# Antibody Fv variants against an anti-sigma factor antagonist

The target was an anti-sigma factor antagonist from Thermotogota.

Target sequence: MGNELFTVKNVKDLWIIKPTGILDLYNSSDFKEKVKNEYINQGKVNLIIDLSSVEYMDSSALGVLVGLQRSCRLNGGTLVLCGLNDNLMRIFQITSLVSVFRIFPNVEDAIKALLEEGKS

Starting Fv, numbered sequentially along each chain: VH: QVQLVQSGAEVKKPGASVKVSCKASGYTFTSHFMHWVRQAPGQGLEWVGWINPSDGDTFYAQKFRGRVTMTRDTSISTAYMELSRLRSDDTAVYYCARLEFIEGQPVFLYWGRGTLVTVSS VL: QAVLTQPPSVSGAPGQRVTISCTGSSSNIGGGRPVHWYQQLPGTAPKLLIYGNSNRHSGVPDRFSGSKSGTSASLAITGLQAEDEADYYCQSYDGSSGARVFGGGTQLTVL

In silico complex, binder last:
């Protein structure tokens, strides 16, 4: 991986964070700390987590996403998800996290929705 | 039933390219990554990488970066792996494989029968 | 590329117990990543045997068992039978490379 944990794109005030492979107990704490320190704590608080290259997540990673969402909200921003495959969607359904997150089919829909909301 | 049907054996010369196909059936092709794993004669299994068929995103093991290209055609539920600049140590059986999640564990449950690629001068 | 280390071969007589080790590192097995085991008969694709360190896949006899400790995993086969003669692979995920990693394989011979 180029950035070991994820790649990043920026569109206006939106930061698209795209991890690859598996997010689990081994790497989720490092993922959390890097996103907090390099984005949220730097005022980059509108995040799209693009999960389209993530094949699997365990309970540690799910907890990290919930915590990052809270951190964004506490800092005046938002965190949304996109690109979940069927297996990830099943995990989010079983854990009831589909009601916790705004989830978009793809990154383009997430960008469009968030940019439109920022205009009003 | 999930099935992965691979293209037939290939014989190639060093320096050529090969493109192996894997036609999926029995599930929604775009909802699961397709993995490729190879096995040289008398050797172990070696993971090559994956493709996400929904958007075409790929991830390759470091050893193969620069020589492997994975693609797909969603209209026929088929994944492809192309390996270029072939050399004799690329002689192997190339498998496509799909993960299944059993009790949350991602395991290689479904395998194609493999495609033998022989590279000889 | 990260690999998992297995003995190249093991052997045992019918009825005996054999074990196959699988050693990784802190970036995979030692980092809490699960280990899966596959059986490969000659001329066939690998077949799932054990998942999540110790769980037998459907139809696998209970004489097969798996365990994990530290950076290593082990497959044990008790009551060895002739049909157990095969190649065995461990597999995990390596977080540092993002790769799925296999062991080098162990050829089990039943004497």
């Amino acid at each position: 991986m180029g950035n070991e944990l994820f790649t990043v794109k920026n569109v206006k005030d939106l930061w698209i964070i795209k991890p690859t492979g598996i997010l689990d107990l081994y790497n989720s704490s490092d993922f959390k700390e890097k996103v907090k320190n390099e984005y949220i704590n730097q005022g980059k608080v509108n995040l799209i987590i693009d999960l389209s290259s993530v094949e699997y997540m365990d309970s540690s990673a799910l907890g990290v996403l919930v915590g990052l969402q809270r951190s964004c909200r506490l800092n005046g921003g938002t965190l949304v998800l996109c690109g979940l495959n069927d297996n990830l969607m099943r995990i989010f359904q079983i854990t009831s996290l589909v009601s916790v997150f705004r989830i978009f089919p793809n990154v383009e829909d997430a960008i469009k929705a968030l940019l439109e909301e920022g205009k009003s | 039933q999930v099935q992965l049907v691979q293209s037939g054996a290939e014989v190639k010369k060093p320096g050529a390219s090969v493109k192996v196909s894997c036609k999926a059936s029995g599930y929604t092709f775009t909802s699961h990554f397709m993995h490729w794993v190879r096995q040289a004669p008398g050797q172990g299994l070696e993971w090559v990488g994956w493709i996400n068929p929904s958007d075409g995103d790929t991830f390759y093991a470091q050893k193969f970066r620069g020589r492997v290209t994975m693609t797909r055609d969603t209209s026929i539920s088929t994944a492809y792996m192309e390996l270029s600049r072939l050399r004799s140590d690329d002689t192997a059986v190339y498998y496509c494989a799909r993960l299944e999640f059993i009790e949350g564990q991602p395991v290689f449950l479904y395998w194609g029968r493999g495609t033998l690629v022989t590279v000889s001068s | 590329q990260a690999v998992l280390t297995q003995p190249p071969s093991v052997s045992g007589a019918p009825g005996q117990r054999v074990t196959i080790s699988c050693t990784g590192s802190s970036s995979n097995i030692g980092g809490g990543r699960p280990v899966h085991w596959y059986q490969q008969l000659p001329g066939t694709a690998p077949k799932l045997l054990i998942y999540g360190n110790s769980n037998r896949h459907s139809g696998v006899p209970d004489r097969f068992s798996g365990s994990k400790s530290g950076t290593s995993a082990s497959l044990a086969i008790t009551g060895l039978q002739a049909e157990d003669e095969a190649d065995y692979y461990c597999q995990s995920y390596d977080g540092s490379s993002g790769a799925r990693v296999f062991g080098g394989g162990t050829q089990l011979t039943v004497l």

All structures and binding outcomes described here were computed, and none was measured.

## 1. Heavy S31H and D57L

The first candidate combined heavy S31H in CDR-H1 with heavy D57L in CDR-H2, and predicted binding was essentially unchanged. Like the serine, heavy His31 hydrogen-bonded to target Asp86 and rested against it. Heavy Leu57 traded a salt bridge with target Lys18 and a hydrogen bond to target Ser53 for contact with target Thr20. Light Tyr93 also lost its hydrogen bond to the backbone of target Ile22. The new packing may have offset these polar losses. The starting design remained the parent.

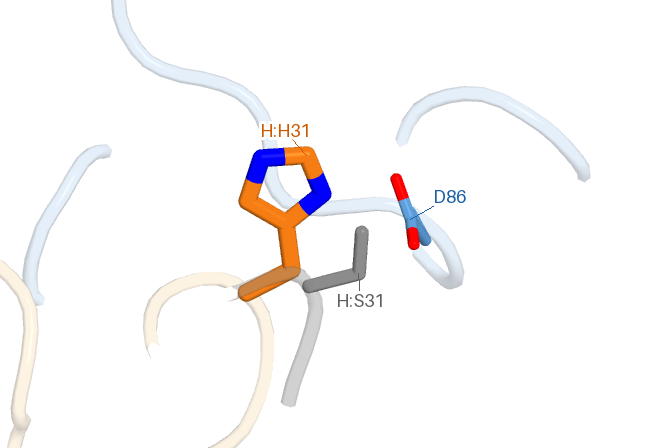
Heavy S31H beside target Asp86, with the old side chain in gray, the new one in orange and the target in blue. Here and below, any dashes link polar atoms that lie close in one sampled model; the description keeps to bonds found in a majority of the models.

## 2. Light G95W

With light G95W in CDR-L3, the candidate underperformed the parent in silico. The glycine had only grazed target Tyr26, and no reliable binding geometry was obtained for the variant. The loop may lack room for an indole ring, or may need the flexibility of glycine.

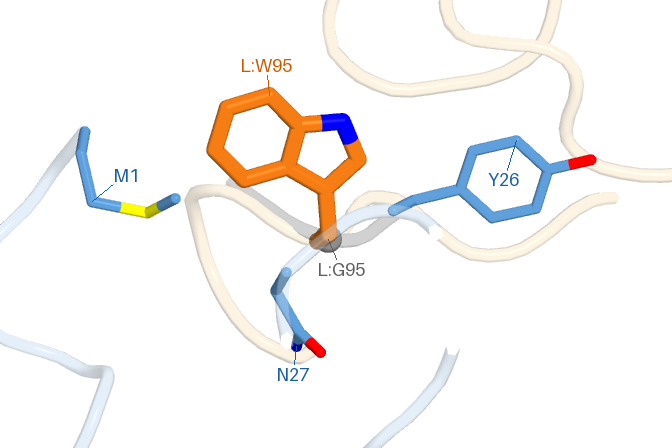
Light G95W with target Met1, Tyr26 and Asn27.

## 3. Light S27F

Light S27F, in CDR-L1, was predicted to impair binding. The serine had made marginal contact with target Tyr26. A phenylalanine could in principle stack on that ring, but the variant could not be placed confidently, and the contacts did not explain the loss.

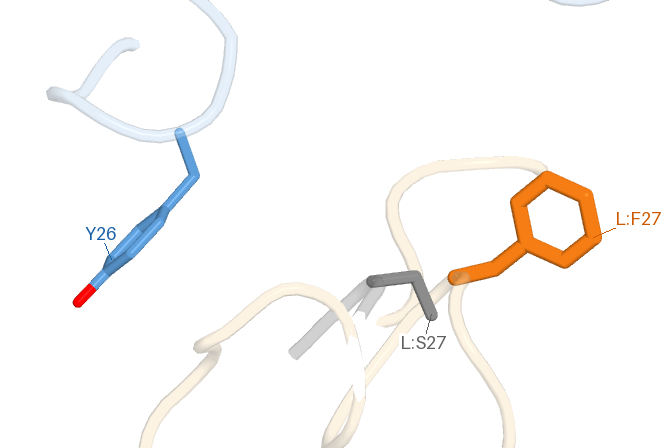
Light S27F near target Tyr26.

## 4. Light R100V

Predicted binding was sharply reduced by light R100V in CDR-L3. The arginine had lain against target Ile22 and formed a salt bridge with target Glu55. The variant's geometry was uncertain, but valine is uncharged and was probably too short to fill the vacated space.

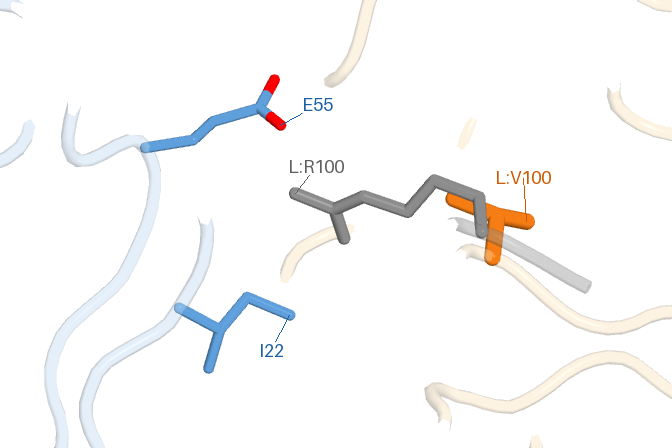
Light R100V with target Ile22 and Glu55.

## 5. Heavy F33Y

The CDR-H1 substitution heavy F33Y underperformed in silico by a wide margin. The phenylalanine had packed against target Ser53 and Glu55, and the tyrosine variant gave no dependable complex. Tyrosine adds only a hydroxyl, which suggested a snug site where that group would be crowded or buried without a partner.

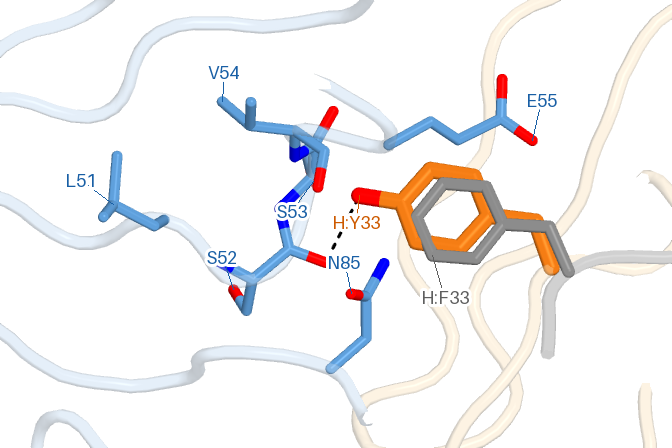
Heavy F33Y beside target Leu51 through Glu55 and Asn85.

## 6. Heavy H32S

Heavy H32S, also in CDR-H1, reduced predicted binding. The histidine had no persistent contact with the target and the variant's placement was unresolved, so contacts offered no explanation. An indirect role in shaping the loop that presents heavy Phe33 was possible.

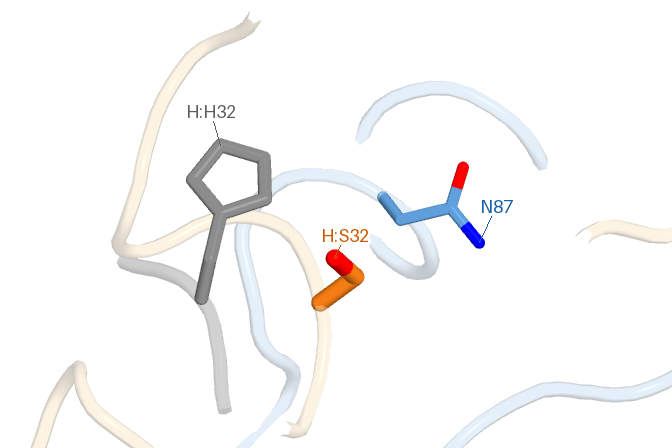
Heavy H32S shown with target Asn87.

## 7. Heavy F33M and light Y93F

A candidate pairing heavy F33M in CDR-H1 with light Y93F in CDR-L3 underperformed in silico. Methionine replaced the flat ring that had rested on target Ser53 and Glu55. The light-chain substitution kept the ring that had touched target Ile22 but removed the hydroxyl available to bond with that residue's backbone. Either change could have been costly, and no trustworthy structure emerged to show the new contacts.

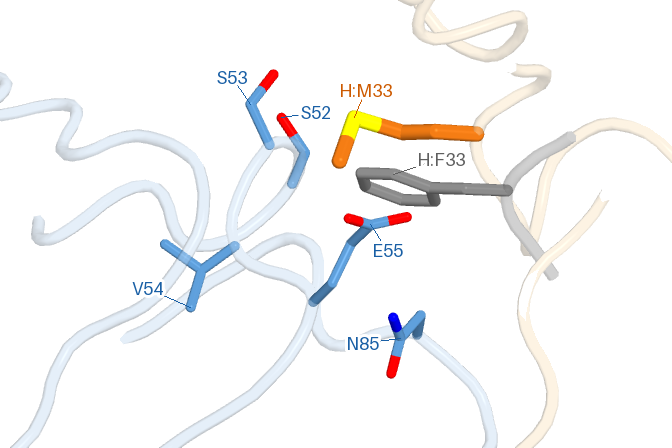
Heavy F33M with target Ser52 through Glu55 and Asn85.

## 8. Heavy H35K

Heavy H35K, at the end of CDR-H1, was predicted to impair binding severely. The histidine had hydrogen-bonded to target Glu55, while the lysine's contacts could not be established. Although lysine complements glutamate in charge, this site appeared to depend on the compact shape and bonding geometry of the imidazole ring.

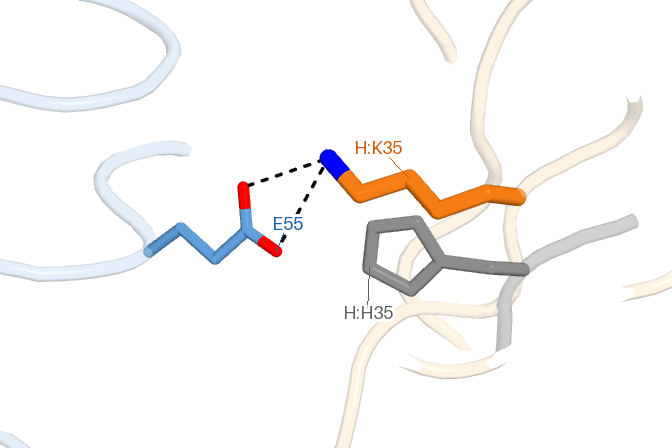
Heavy H35K next to target Glu55.

## 9. Heavy F101H

Predicted binding was reduced with heavy F101H in CDR-H3. The phenylalanine had sat against target Glu55, Tyr56 and Asn87. A smaller, more polar ring probably covered this patch less well, though the variant's structure was too uncertain to confirm it.

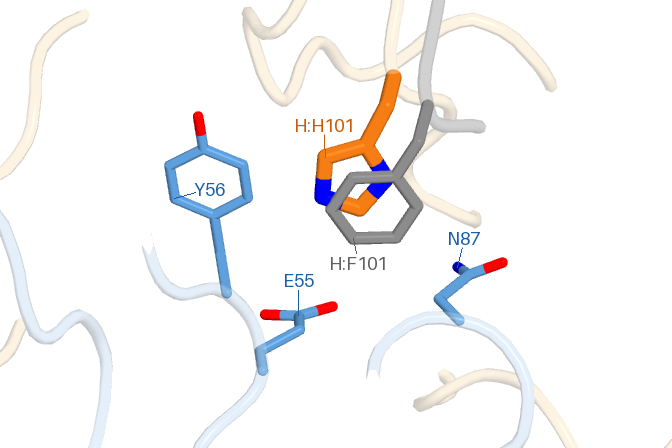
Heavy F101H with target Glu55, Tyr56 and Asn87.

## 10. Heavy D55N

The candidate carrying heavy D55N in CDR-H2 far outperformed the parent in silico. Where the aspartate had only brushed target Ser52, the asparagine formed a hydrogen bond to it. An amide is close in size to a carboxylate, but it can donate hydrogen bonds and costs less to remove from water, which plausibly explained the gain. Elsewhere, heavy Trp50 and Phe59 lost their packing against target Thr20, as did light Arg33 against target Asp24. This candidate became the parent.

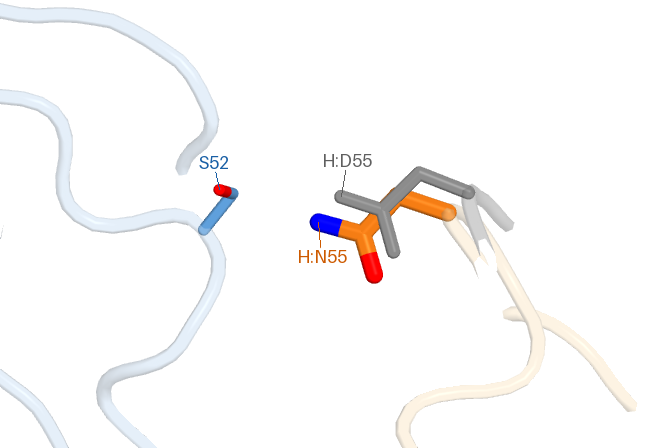
Heavy D55N beside target Ser52.

## 11. Heavy F101W and light R100W

Together, heavy F101W in CDR-H3 and light R100W in CDR-L3 left predicted binding about the same. Heavy Trp101 kept the contacts with target Glu55, Tyr56 and Asn87. Light Trp100 gave up the salt bridge to target Glu55 and leaned on target Ile22, while heavy His35 gained packing against target Glu55 and heavy Phe59 against target Thr20. Added packing may therefore have substituted for the ion pair in this combination. Neither substitution was carried forward.

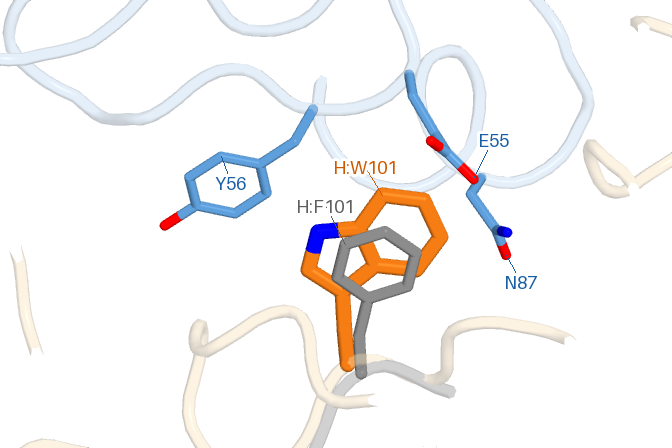
Heavy F101W with target Glu55, Tyr56 and Asn87.

## 12. Light G32I and R100L

Combining light G32I in CDR-L1 with light R100L in CDR-L3 greatly reduced predicted binding. In the parent, the backbone of light Gly32 hydrogen-bonded to target Tyr26, and light Arg100 paired with target Glu55. The variant had no well-defined binding mode. A branched isoleucine may have distorted its loop, and leucine offered neither arginine's charge nor tryptophan's broad surface, but the two effects could not be separated.

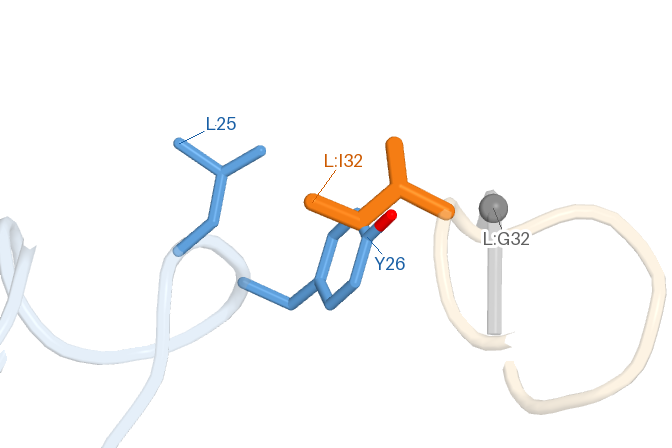
Light G32I with target Leu25 and Tyr26, the variant superimposed on the parent's pose.

## 13. Heavy F33S

Heavy F33S in CDR-H1 was predicted to impair binding strongly. It removed the ring that had covered target Ser53 and Glu55, probably leaving a gap, although the new contacts could not be assigned. Taken with the tyrosine result, this pointed to a site sensitive to both size and polarity.

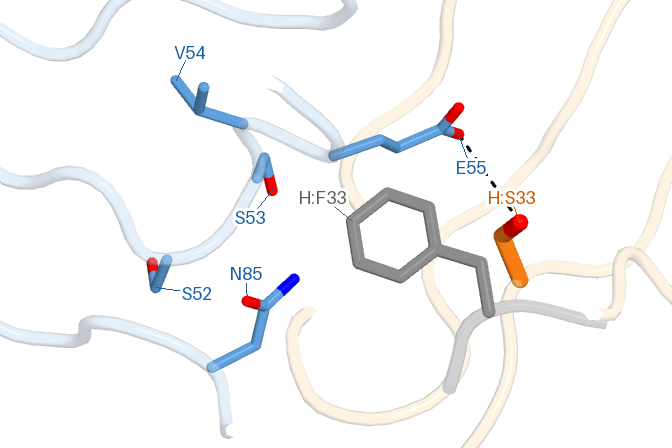
Heavy F33S with target Ser52 through Glu55 and Asn85.

## 14. Heavy G104R

With heavy G104R in CDR-H3, the candidate roughly matched the parent in silico. Glycine and arginine both hydrogen-bonded to target Tyr56 through their own backbone, and the long cationic side chain added no contact. The position evidently had room for a side chain, but the substitution was not retained.

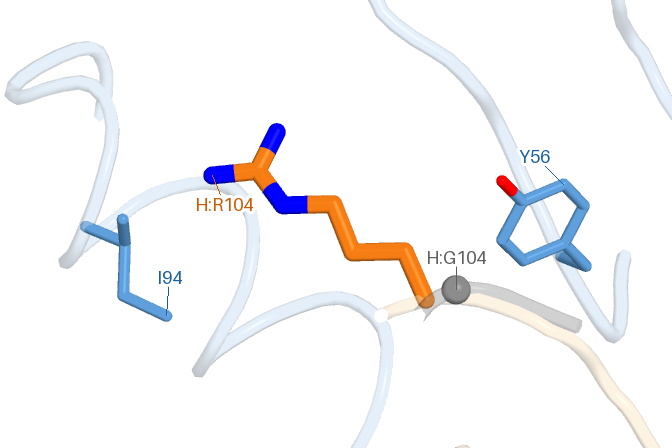
Heavy G104R with target Tyr56 and Ile94.

## 15. Heavy D57N and G104S

Heavy D57N in CDR-H2 and heavy G104S in CDR-H3 were introduced together, and predicted binding was greatly improved. Heavy Asn57 lost the salt bridge to target Lys18, kept a hydrogen bond to target Ser53 and added bonds to the backbone and side chain of target Ser52. Heavy Ser104 bonded to target Tyr56 through its hydroxyl, replacing the glycine's backbone bond. Heavy Trp50 and Phe59 also regained contact with target Thr20.

The richer network around target Ser52 was a plausible contributor, but neither substitution was tested alone. Both passed into the new parent.

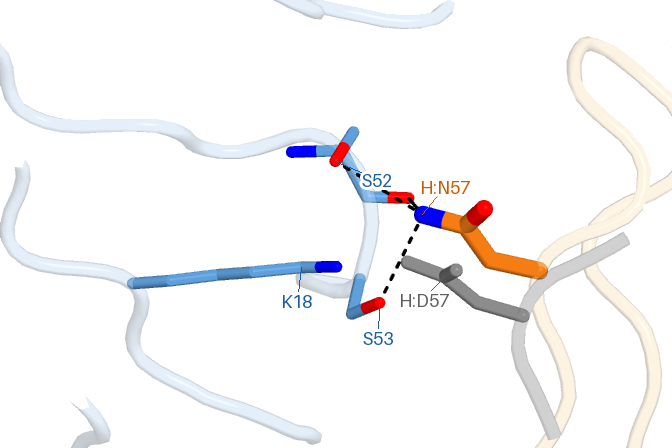
Heavy D57N with target Lys18, Ser52 and Ser53.

## 16. Heavy Q105P

Heavy Q105P, in CDR-H3, was predicted to improve binding. The glutamine had only skimmed target Tyr26 and the proline only skimmed target Ile22, so the effect was probably indirect. Heavy Phe101 gained contact with target Asn87, and heavy Ser104 switched its hydrogen bond from target Tyr56 to target Asp24 while settling against the tyrosine. Proline restricts the backbone and may have held the loop in a better-fitting shape. This candidate became the parent.

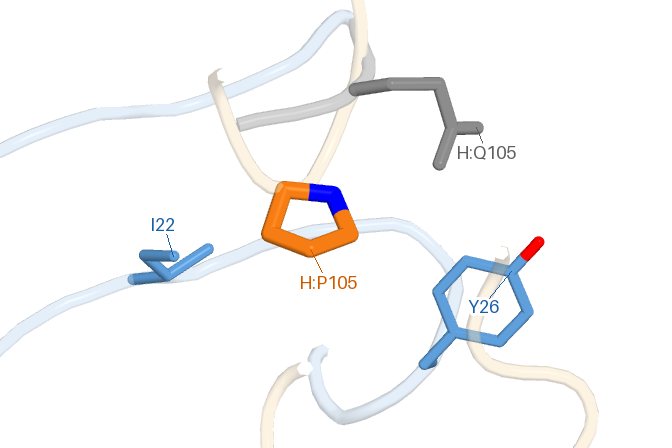
Heavy Q105P with target Ile22 and Tyr26.

## 17. Heavy S104D

The CDR-H3 substitution heavy S104D underperformed the parent in silico. The aspartate hydrogen-bonded to target Tyr56 but lost the serine's packing against that residue and its bond to target Asp24. Replacing a hydroxyl donor with a carboxylate near this target acid probably introduced repulsion. The parent was kept.

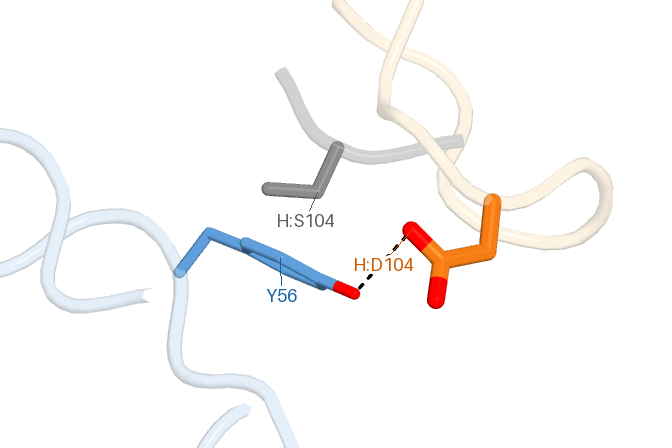
Heavy S104D beside target Tyr56, with the parent superimposed on the variant's pose.

## Final design

The best design was candidate 16, which carried heavy D55N, D57N, G104S and Q105P with an unaltered light chain. It far outperformed the starting design in silico, and its interface was predicted with confidence.

Final sequence: VH: QVQLVQSGAEVKKPGASVKVSCKASGYTFTSHFMHWVRQAPGQGLEWVGWINPSNGNTFYAQKFRGRVTMTRDTSISTAYMELSRLRSDDTAVYYCARLEFIESPPVFLYWGRGTLVTVSS VL: QAVLTQPPSVSGAPGQRVTISCTGSSSNIGGGRPVHWYQQLPGTAPKLLIYGNSNRHSGVPDRFSGSKSGTSASLAITGLQAEDEADYYCQSYDGSSGARVFGGGTQLTVL

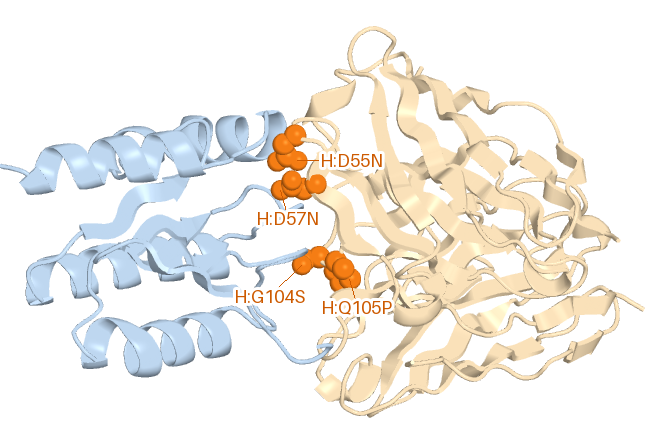
The final complex, with the target in pale blue, the binder in pale orange and side chains that differ from the start as orange spheres.

## What the target wants from a binder

At target Ser52 and Ser53, the predictions favored neutral amides in CDR-H2. Heavy Asn52, Asn55 and Asn57 all hydrogen-bonded to the backbone of target Ser52 in the final model. The benefit was isolated only for heavy Asn55, and the salt bridge to target Lys18 appeared dispensable.

Around target Glu55, they favored phenylalanine at heavy 33, histidine at heavy 35, a large aromatic ring at heavy 101 and arginine at light 100. Tryptophan was tolerated at the last two positions when introduced at both together.

Near target Asp24 and Tyr56, the preferred CDR-H3 had a small hydrogen-bond donor at heavy 104, followed by proline. Light Gly32, Arg33, Pro34 and Tyr93 covered the adjoining patch of target Ile22, Asp24 and Tyr26, while heavy Trp50 and Phe59 supplied aromatic packing at target Thr20.

The predictions argued against tyrosine or serine at heavy 33, lysine at heavy 35, histidine at heavy 101, an acid at heavy 104 and shorter aliphatic residues at light 100. They also disfavored serine at heavy 32 and bulky aromatics at light 27 and 95, even though the original residues there made little or no contact with the target.